# Substitutions in a minibinder against a Lentibacter acetyltransferase

The binder covers a mostly helical surface of its target, an acetyltransferase (GNAT) family protein from Lentibacter. Prolines and leucines lie there among charged and polar side chains, with strand and loop residues completing the site.

Target sequence: MTIRYRIVRITPETLPLLFQSLKNLAADLNDNFTTRETELHAALFGPSPTCNALLALQDARVLGAALFSPVFSTVRGGAGAYVSDLWVAPEARGQALGTGLLAAVAERTRSDWNASFIKLISYSDNDEALRFYARLGFAPLRGETGLTLSGAPLAALSRQTQKDPQ

Starting sequence of the 84-residue minibinder: SGLTPEEKERKKKFLEKVLDLVQSKQAGVATLMLELRGILEKGVKEGLITEEEFEELMSKAKEIFDAVAAIIYAILGLIKEVEQ

Predicted complex (target, then binder):
């Protein structure tokens, strides 16, 4: 049996459906979910958007969601799409919906900003997801370490562009 | 607010549960709007309703969506007060 669905761009009126999908994904992964809906709204629809989203719908039922952002790579010679979240509802798993969402991300970002690659990060112990990505041709990034800076250290770094505090 | 740290944490956890409930209901309104839009779009294509009637009905659904959003913003304001 083939699930019929359509893939649509997020709107302010469908944002609550994306928000619930991302909460479900975090629960599936045993992740913390620290984003408020208002922050997601600003990231998608604000004056300086930082991400985009797609929903996979069967009529009014959400079967999946993808959250993604533009990136640029001088090594790859162009723009790409960073997929930060990919969720498929349990009842829709095993039916290539994840492939369909990623294909839509690829096509939309190619059209919107000439993207020629997709980048994502998956937990190293999530074997099911890693096998799925490998089947699609994703290659692991080798010799790289992910680094983040946040909170007070980030604030302190930002102050270095200002005059000395008294 | 005059609450102990333990009382603030208990109140925050309660408000977060209320927030989750209301956000779930707003998602339900979003589902209603998708269902309504689908049916009404067919009605316009079949000449059963006008574009003006379509917009009026969708506008009423949007008012419900916005009202639920206002409740969400009020709850977030209360959580922010507890965190201070």
């Amino acid at each position: 049996m083939t699930i019929r669905y359509r893939i649509v761009r997020i709107t302010p009126e469908t944002l609550p459906l994306l928000f619930q999908s991302l909460k479900n994904l975090a629960a599936d992964l045993n992740d913390n979910f620290t984003t408020r809906e208002t922050e997601l709204h600003a990231a998608l629809f604000g004056p300086s958007p930082t991400c985009n989203a797609l929903l996979a719908l069967q009529d009014a039922r959400v079967l999946g969601a993808a959250l993604f952002s533009p990136v640029f790579s001088t090594v790859r010679g162009g723009a790409g799409a960073y997929v930060s979240d990919l969720w498929v509802a349990p009842e829709a798993r095993g039916q290539a919906l994840g492939t369909g969402l990623l294909a839509a991300v690829a096509e939309r970002t190619r059209s919107d900003w000439n993207a020629s690659f997709i980048k994502l990060i998956s937990y190293s112990d999530n074997d099911e997801a890693l096998r799925f990505y490998a089947r699609l041709g994703f290659a692991p990034l080798r010799g790289e370490t992910g680094l983040t800076l946040s909170g007070a250290p980030l604030a302190a770094l930002s102050r270095q562009t200002q005059k000395d505090p008294q | 607010s005059g609450l102990t740290p333990e009382e603030k944490e208990r109140k925050k956890k309660f408000l977060e549960k209320v927030l989750d409930l209301v956000q779930s209901k707003q998602a339900g309104v979003a589902t209603l709007m998708l269902e309504l839009r689908g049916i009404l779009e067919k009605g316009v294509k079949e000449g059963l309703i006008t574009e003006e009637e379509f917009e009026e009905l969708m506008s009423k659904a949007k008012e419900i969506f916005d009202a639920v959003a206002a409740i969400i913003y009020a709850i977030l304001g209360l959580i922010k007060e507890v965190e201070q």

All structures and outcomes here come from computation, and none has been measured. Each variant is compared with the parent sequence, meaning the best design so far. Substitutions are always in the binder, and target residues are labelled as such.

## p.Leu76Glu

Leu76, in the binder's second helix, rests against target Arg36. Binding-wise, the variant is predicted to be improved.

Glu76 keeps that contact and adds hydrogen bonds to target Thr38 and the backbone of target Glu37. A carboxylate probably suits this spot because it accepts hydrogen bonds that leucine cannot. The substitution is carried forward.

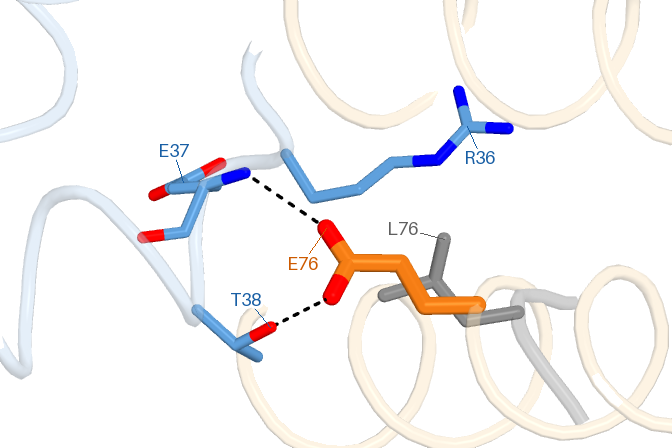
The p.Leu76Glu site, with the old side chain gray, the new one orange, and target Arg36, Glu37 and Thr38 blue. Here and below, any dashes link polar atoms that lie close in one sampled model; the discussion ignores those that don't recur across predictions.

## p.Gln23Pro

Gln23, in the first helix, lies against target Phe19. With p.Gln23Pro, modelled binding comes out weaker than for the parent sequence.

Pro23 still meets target Phe19, but the salt bridges from binder Glu16 to target Arg36 and binder Asp20 to target Lys23 disappear. Proline lacks a backbone amide hydrogen and may distort the helix. Gln23 stays.

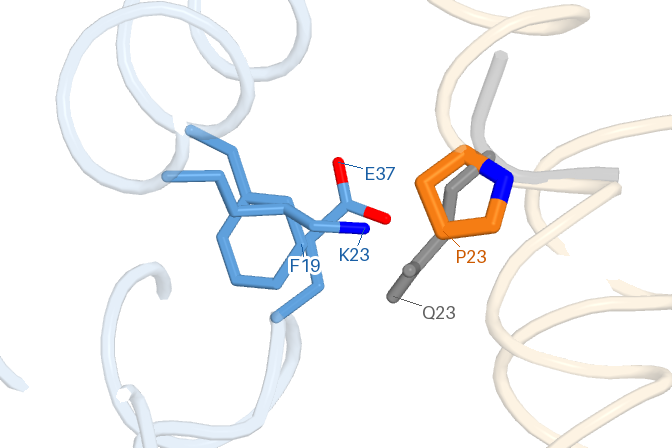
The p.Gln23Pro site with target Phe19, Lys23 and Glu37.

## p.Ala27Val + p.Ala30Ser

In the first helix, Ala27 only grazes target Pro16 and Leu17, while Ala30 sits against both. Set against the parent sequence, the variant has the advantage in predicted binding.

Val27 fits against target Pro16 and Gln20. Ser30 keeps touching target Leu17 and forms a hydrogen bond to the backbone of target Glu13. Fuller packing, the new bond or both may be responsible. Binder Asp20 loses its salt bridge, and both substitutions are carried forward.

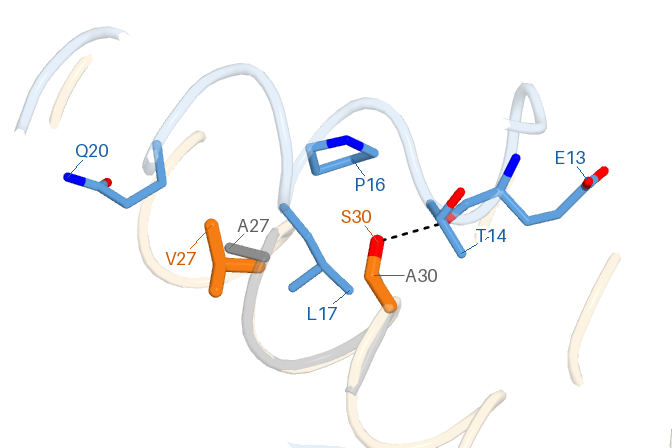
The p.Ala27Val + p.Ala30Ser sites with target Glu13, Pro16, Leu17 and Gln20.

## p.Val27Asn

Val27 now contacts target Pro16 and Gln20. The computed effect of p.Val27Asn on binding is detrimental.

Asn27 forms a hydrogen bond with target Gln20 but gives up the proline contact. Nonpolar packing against that ring seems worth more than a polar bond that competes with water. Val27 is retained.

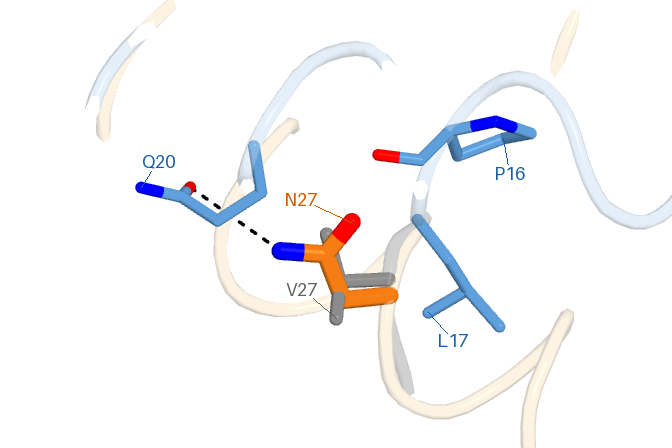
The p.Val27Asn site with target Pro16, Leu17 and Gln20.

## p.Phe65Asn

Phe65, in the second helix, covers target Pro12, Glu13 and Pro16. The takeaway for p.Phe65Asn is that predicted binding deteriorates.

Asn65 only brushes target Glu13. Binder Val27 also loses target Pro16, and binder Lys62 loses its salt bridge with target Glu13. A small amide probably cannot replace a broad aromatic face over the prolines, so Phe65 stays.

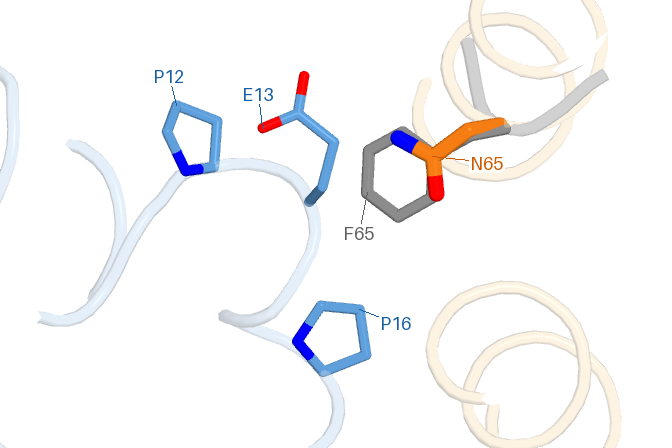
The p.Phe65Asn site with target Pro12, Glu13 and Pro16.

## p.Met33Leu

Met33, in the first helix, leans on target Glu13. In terms of modelled binding, the variant is essentially unchanged.

Leu33 makes the same contact, suggesting that either nonpolar side chain supplies enough surface. The parent sequence keeps Met33.

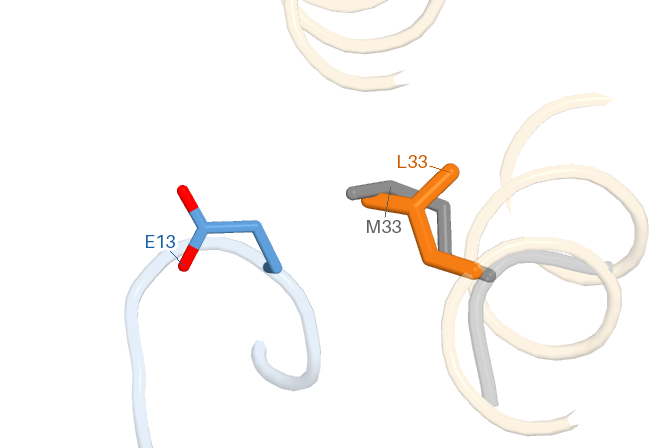
The p.Met33Leu site with target Glu13.

## p.Asp20Gly

Asp20, in the first helix, now has only marginal contact with target Lys23. With p.Asp20Gly, predicted binding comes out about equal to that of the parent sequence.

Gly20 has no persistent contact with the target, and the aspartate apparently contributes little in this background. The substitution is not adopted.

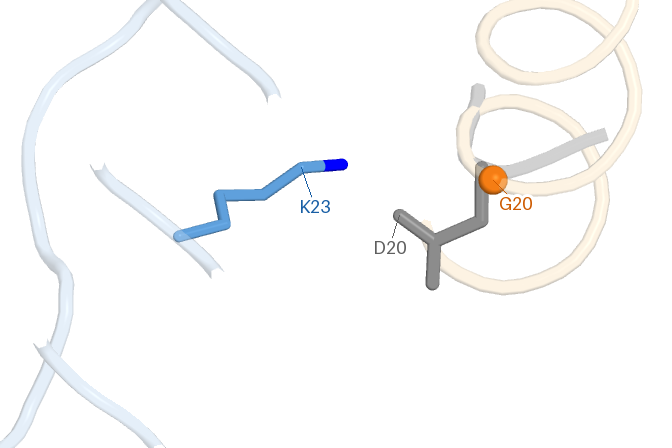
The p.Asp20Gly site with target Lys23.

## p.Ser30His

Ser30 bonds to the backbone of target Glu13 and lies against target Leu17. Between p.Ser30His and the parent sequence, a large advantage in computed binding goes to the parent.

The variant cannot be placed reliably on the target, so its contacts are unknown. Since alanine and serine both fit, the imidazole ring may simply be too big. Ser30 stays.

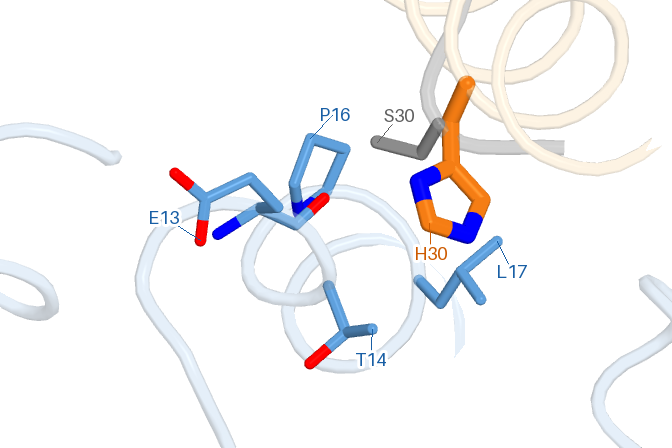
The p.Ser30His site with target Glu13, Thr14, Pro16 and Leu17.

## p.Leu34Lys

Leu34, in the first helix, nestles among target Thr14, Leu57 and Ala60. The predicted effect of p.Leu34Lys on binding is strongly detrimental.

Lys34 keeps target Leu57 and Ala60 but loses target Thr14. Binder Val27 and Glu76 lose some packing, although binder Asp20 and Thr31 gain contacts. The likely cost is a charge placed on a largely nonpolar patch. Leu34 is retained.

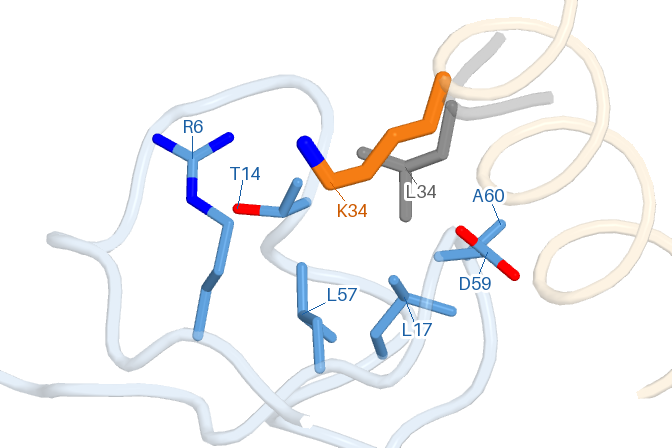
The p.Leu34Lys site with target Thr14, Leu57, Ala60 and their neighbours.

## p.Gln23Arg + p.Gln26Arg

Gln23 touches target Phe19 and hydrogen-bonds to target Lys23. One turn along, Gln26 touches target Pro16 and hydrogen-bonds to target Glu37. The takeaway for this pair is that modelled binding deteriorates sharply.

Arg26 forms a salt bridge with target Glu37, while Arg23 brings its positive charge close to target Lys23. Binder Glu16 loses its salt bridge, and binder Asp20 regains one. Repulsion may contribute, but this variant alone cannot apportion the loss. Neither substitution is kept.

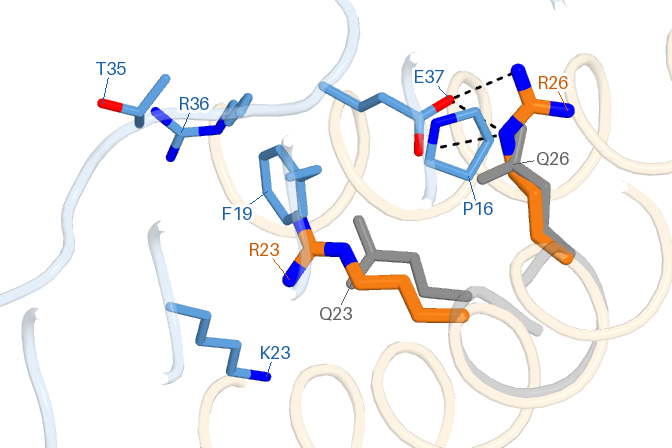
The p.Gln23Arg + p.Gln26Arg sites with target Pro16, Phe19, Lys23 and Glu37.

## p.Gln26Arg

Here only Gln26 changes, with its contacts to target Pro16 and Glu37. Binding-wise, the variant is predicted to be impaired.

Arg26 again pairs with target Glu37, and the bridge from binder Glu16 to target Arg36 again disappears. The longer side chain may unsettle nearby contacts. The loss is smaller than with both arginines, suggesting that Arg23 adds its own penalty in that pair. Gln26 stays.

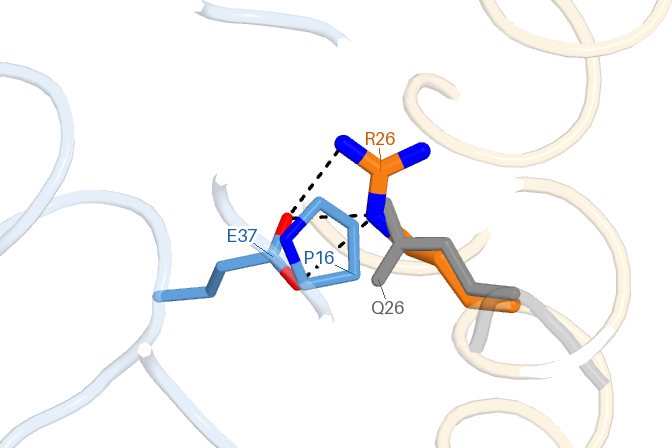
The p.Gln26Arg site with target Pro16 and Glu37.

## p.Gln26Ala + p.Thr31Leu

Gln26 spans target Pro16 and Glu37, while Thr31, on the same helix, scarcely reaches target Leu17 and Ala60. With both substitutions, computed binding comes out about level with the parent sequence.

Ala26 keeps the proline contact without the hydrogen bond, and Leu31 settles against target Leu17. Binder Glu35, Lys62 and Glu76 lose some packing. Gains and losses may cancel, or both substitutions may matter little. Neither is carried forward.

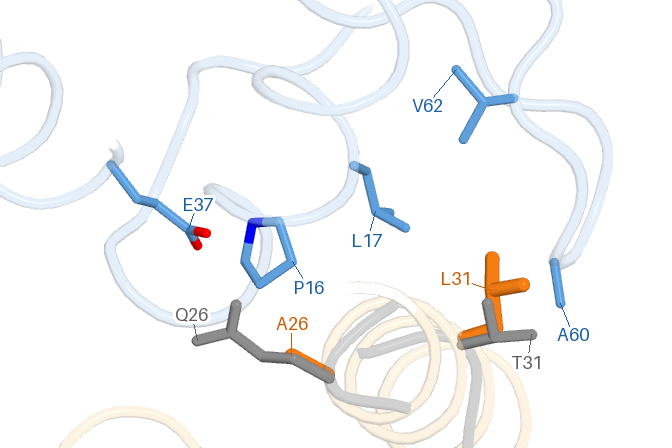
The p.Gln26Ala + p.Thr31Leu sites with target Pro16, Leu17, Glu37 and Ala60.

## p.Thr31Tyr + p.Phe65Gln

Thr31 skims target Leu17 and Ala60, and Phe65 lies across target Pro12, Glu13 and Pro16. In predicted binding, the advantage goes to the parent sequence by a wide margin.

Tyr31 reaches target Leu17, Ala60, Arg61 and Val62. Gln65 bonds to the backbone of target Glu13 but leaves both prolines, and binder Val27 and Lys62 lose contacts as they do with p.Phe65Asn. Removing the phenyl ring plausibly hurts again, though the tyrosine's share is unresolved. Both substitutions are dropped.

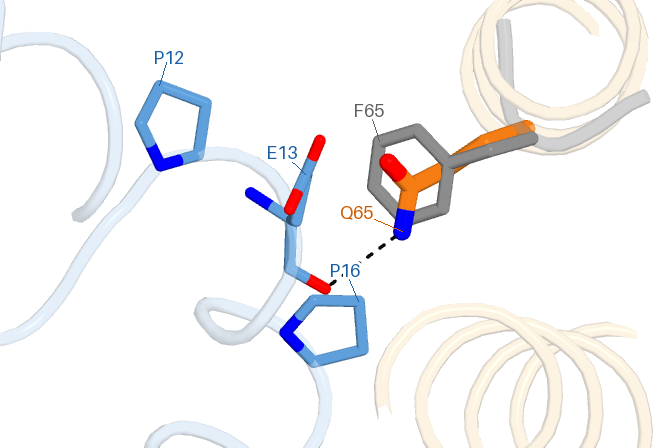
The p.Phe65Gln site with target Pro12, Glu13 and Pro16.

## p.Glu76Leu

Glu76 contacts target Arg36 and hydrogen-bonds to target Thr38 and the backbone of target Glu37 and Thr38. Restoring leucine has a detrimental effect on modelled binding.

Leu76 touches target Arg36 and Thr38 but makes none of these bonds. This agrees with p.Leu76Glu and supports the idea that the site rewards a hydrogen-bond acceptor. Glu76 stays.

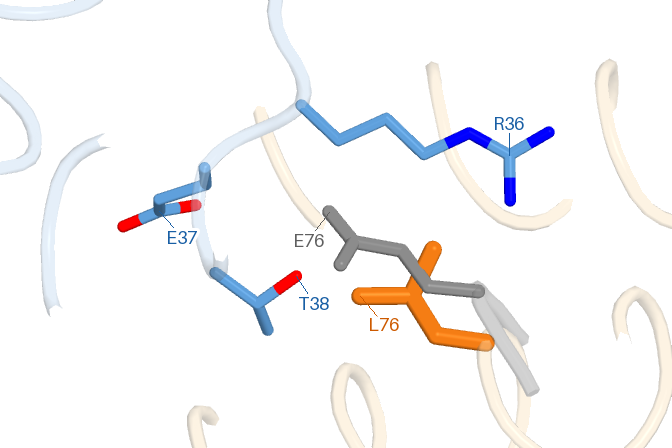
The p.Glu76Leu site with target Arg36, Glu37 and Thr38.

## p.Ile79Asp

Ile79, in the second helix, makes glancing contact with target Arg36. The takeaway for p.Ile79Asp is that predicted binding holds steady.

Asp79 gains a salt bridge with target Arg36 as binder Glu16 loses its own. Exchanging one acidic partner for another may bring no net benefit. Ile79 is retained.

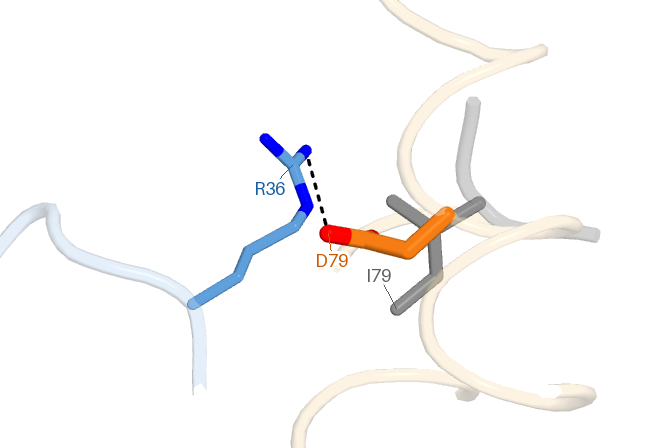
The p.Ile79Asp site with target Arg36.

## p.Glu35Asp

Glu35, in the first helix, rests on the target loop residue Ala60. In computed binding, the variant is about unchanged.

The shorter Asp35 hardly reaches that alanine, which suggests that the contact is a minor one. The parent sequence keeps Glu35.

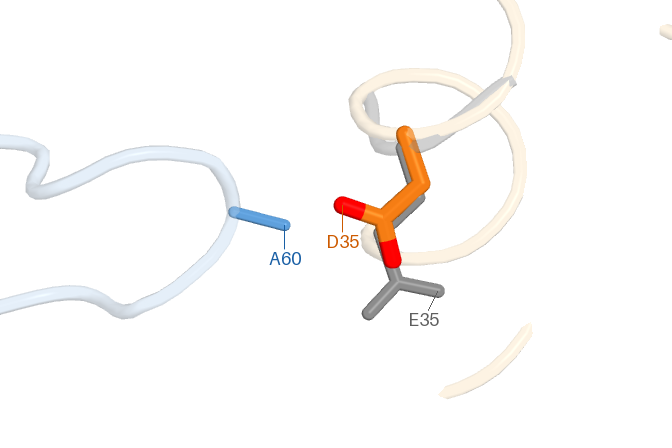
The p.Glu35Asp site with target Ala60.

## p.Leu34Phe

Leu34 occupies the patch formed by target Thr14, Leu57 and Ala60. With p.Leu34Phe, predicted binding comes out weaker than for the parent sequence.

Phe34 meets target Leu57, Asp59 and Ala60 but misses target Thr14, and binder Val27 and Glu76 lose some packing. Lysine causes the same contact losses, so shape probably matters here as well as hydrophobicity. Leu34 stays.

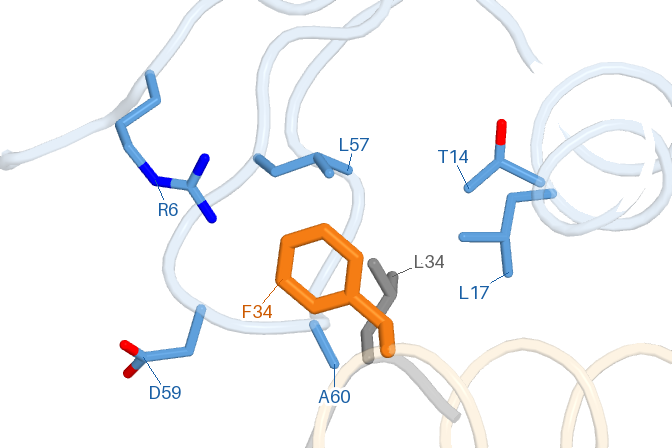
The p.Leu34Phe site with target Thr14, Leu57, Asp59 and Ala60.

## p.Ala69Thr

Ala69, in the second helix, has no consistent contact with the target. Against the parent sequence, p.Ala69Thr has the advantage in modelled binding.

Thr69 only brushes target Glu37, so the contacts do not explain the gain. The substitution is carried forward.

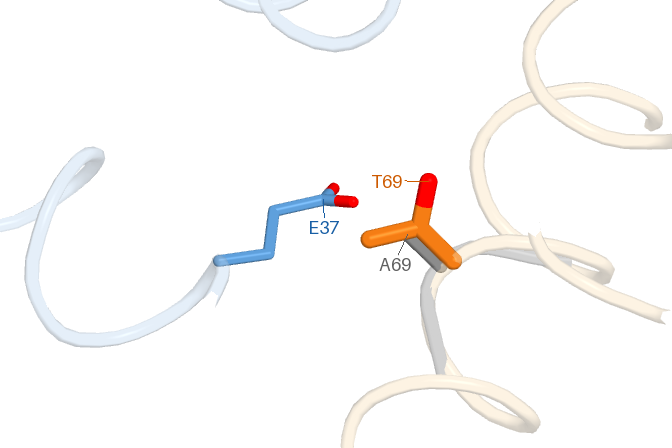
The p.Ala69Thr site with target Glu37.

## The resulting design

The best design overall carries p.Ala27Val + p.Ala30Ser + p.Ala69Thr + p.Leu76Glu. Its predicted binding is far better than that of the starting sequence, and its interface is modelled with confidence.

Final sequence: SGLTPEEKERKKKFLEKVLDLVQSKQVGVSTLMLELRGILEKGVKEGLITEEEFEELMSKAKEIFDAVTAIIYAIEGLIKEVEQ

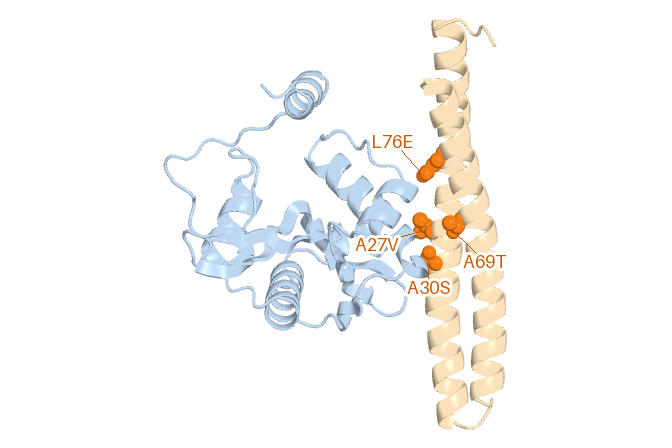
The whole final complex, with the target pale blue, the binder pale orange, and side chains that differ from the start as orange spheres.

## What the target wants from a binder

The predictions favor close nonpolar packing on the target's prolines, with binder Phe65 over target Pro12 and Pro16 and binder Val27 against the latter. At binder position 34, they prefer leucine to lysine or phenylalanine for the patch of target Thr14, Leu57 and Ala60. Binder position 30 appears to need a small side chain, and serine there can also bond to the target backbone.

Among polar residues, they favor binder Glu76 as a hydrogen-bond acceptor for target Glu37 and Thr38, glutamines at binder positions 23 and 26, and, for unclear reasons, binder Thr69. Binder positions 20, 33, 35 and 79 tolerate the substitutions tried.

On the binder, the predictions disfavor bulk at position 30, charge or an aromatic ring at 34, polar amides at 27 and 65, proline at 23, and arginine at 26 and probably 23. A new hydrogen bond or salt bridge is not expected to help when it displaces a contact that already fits well.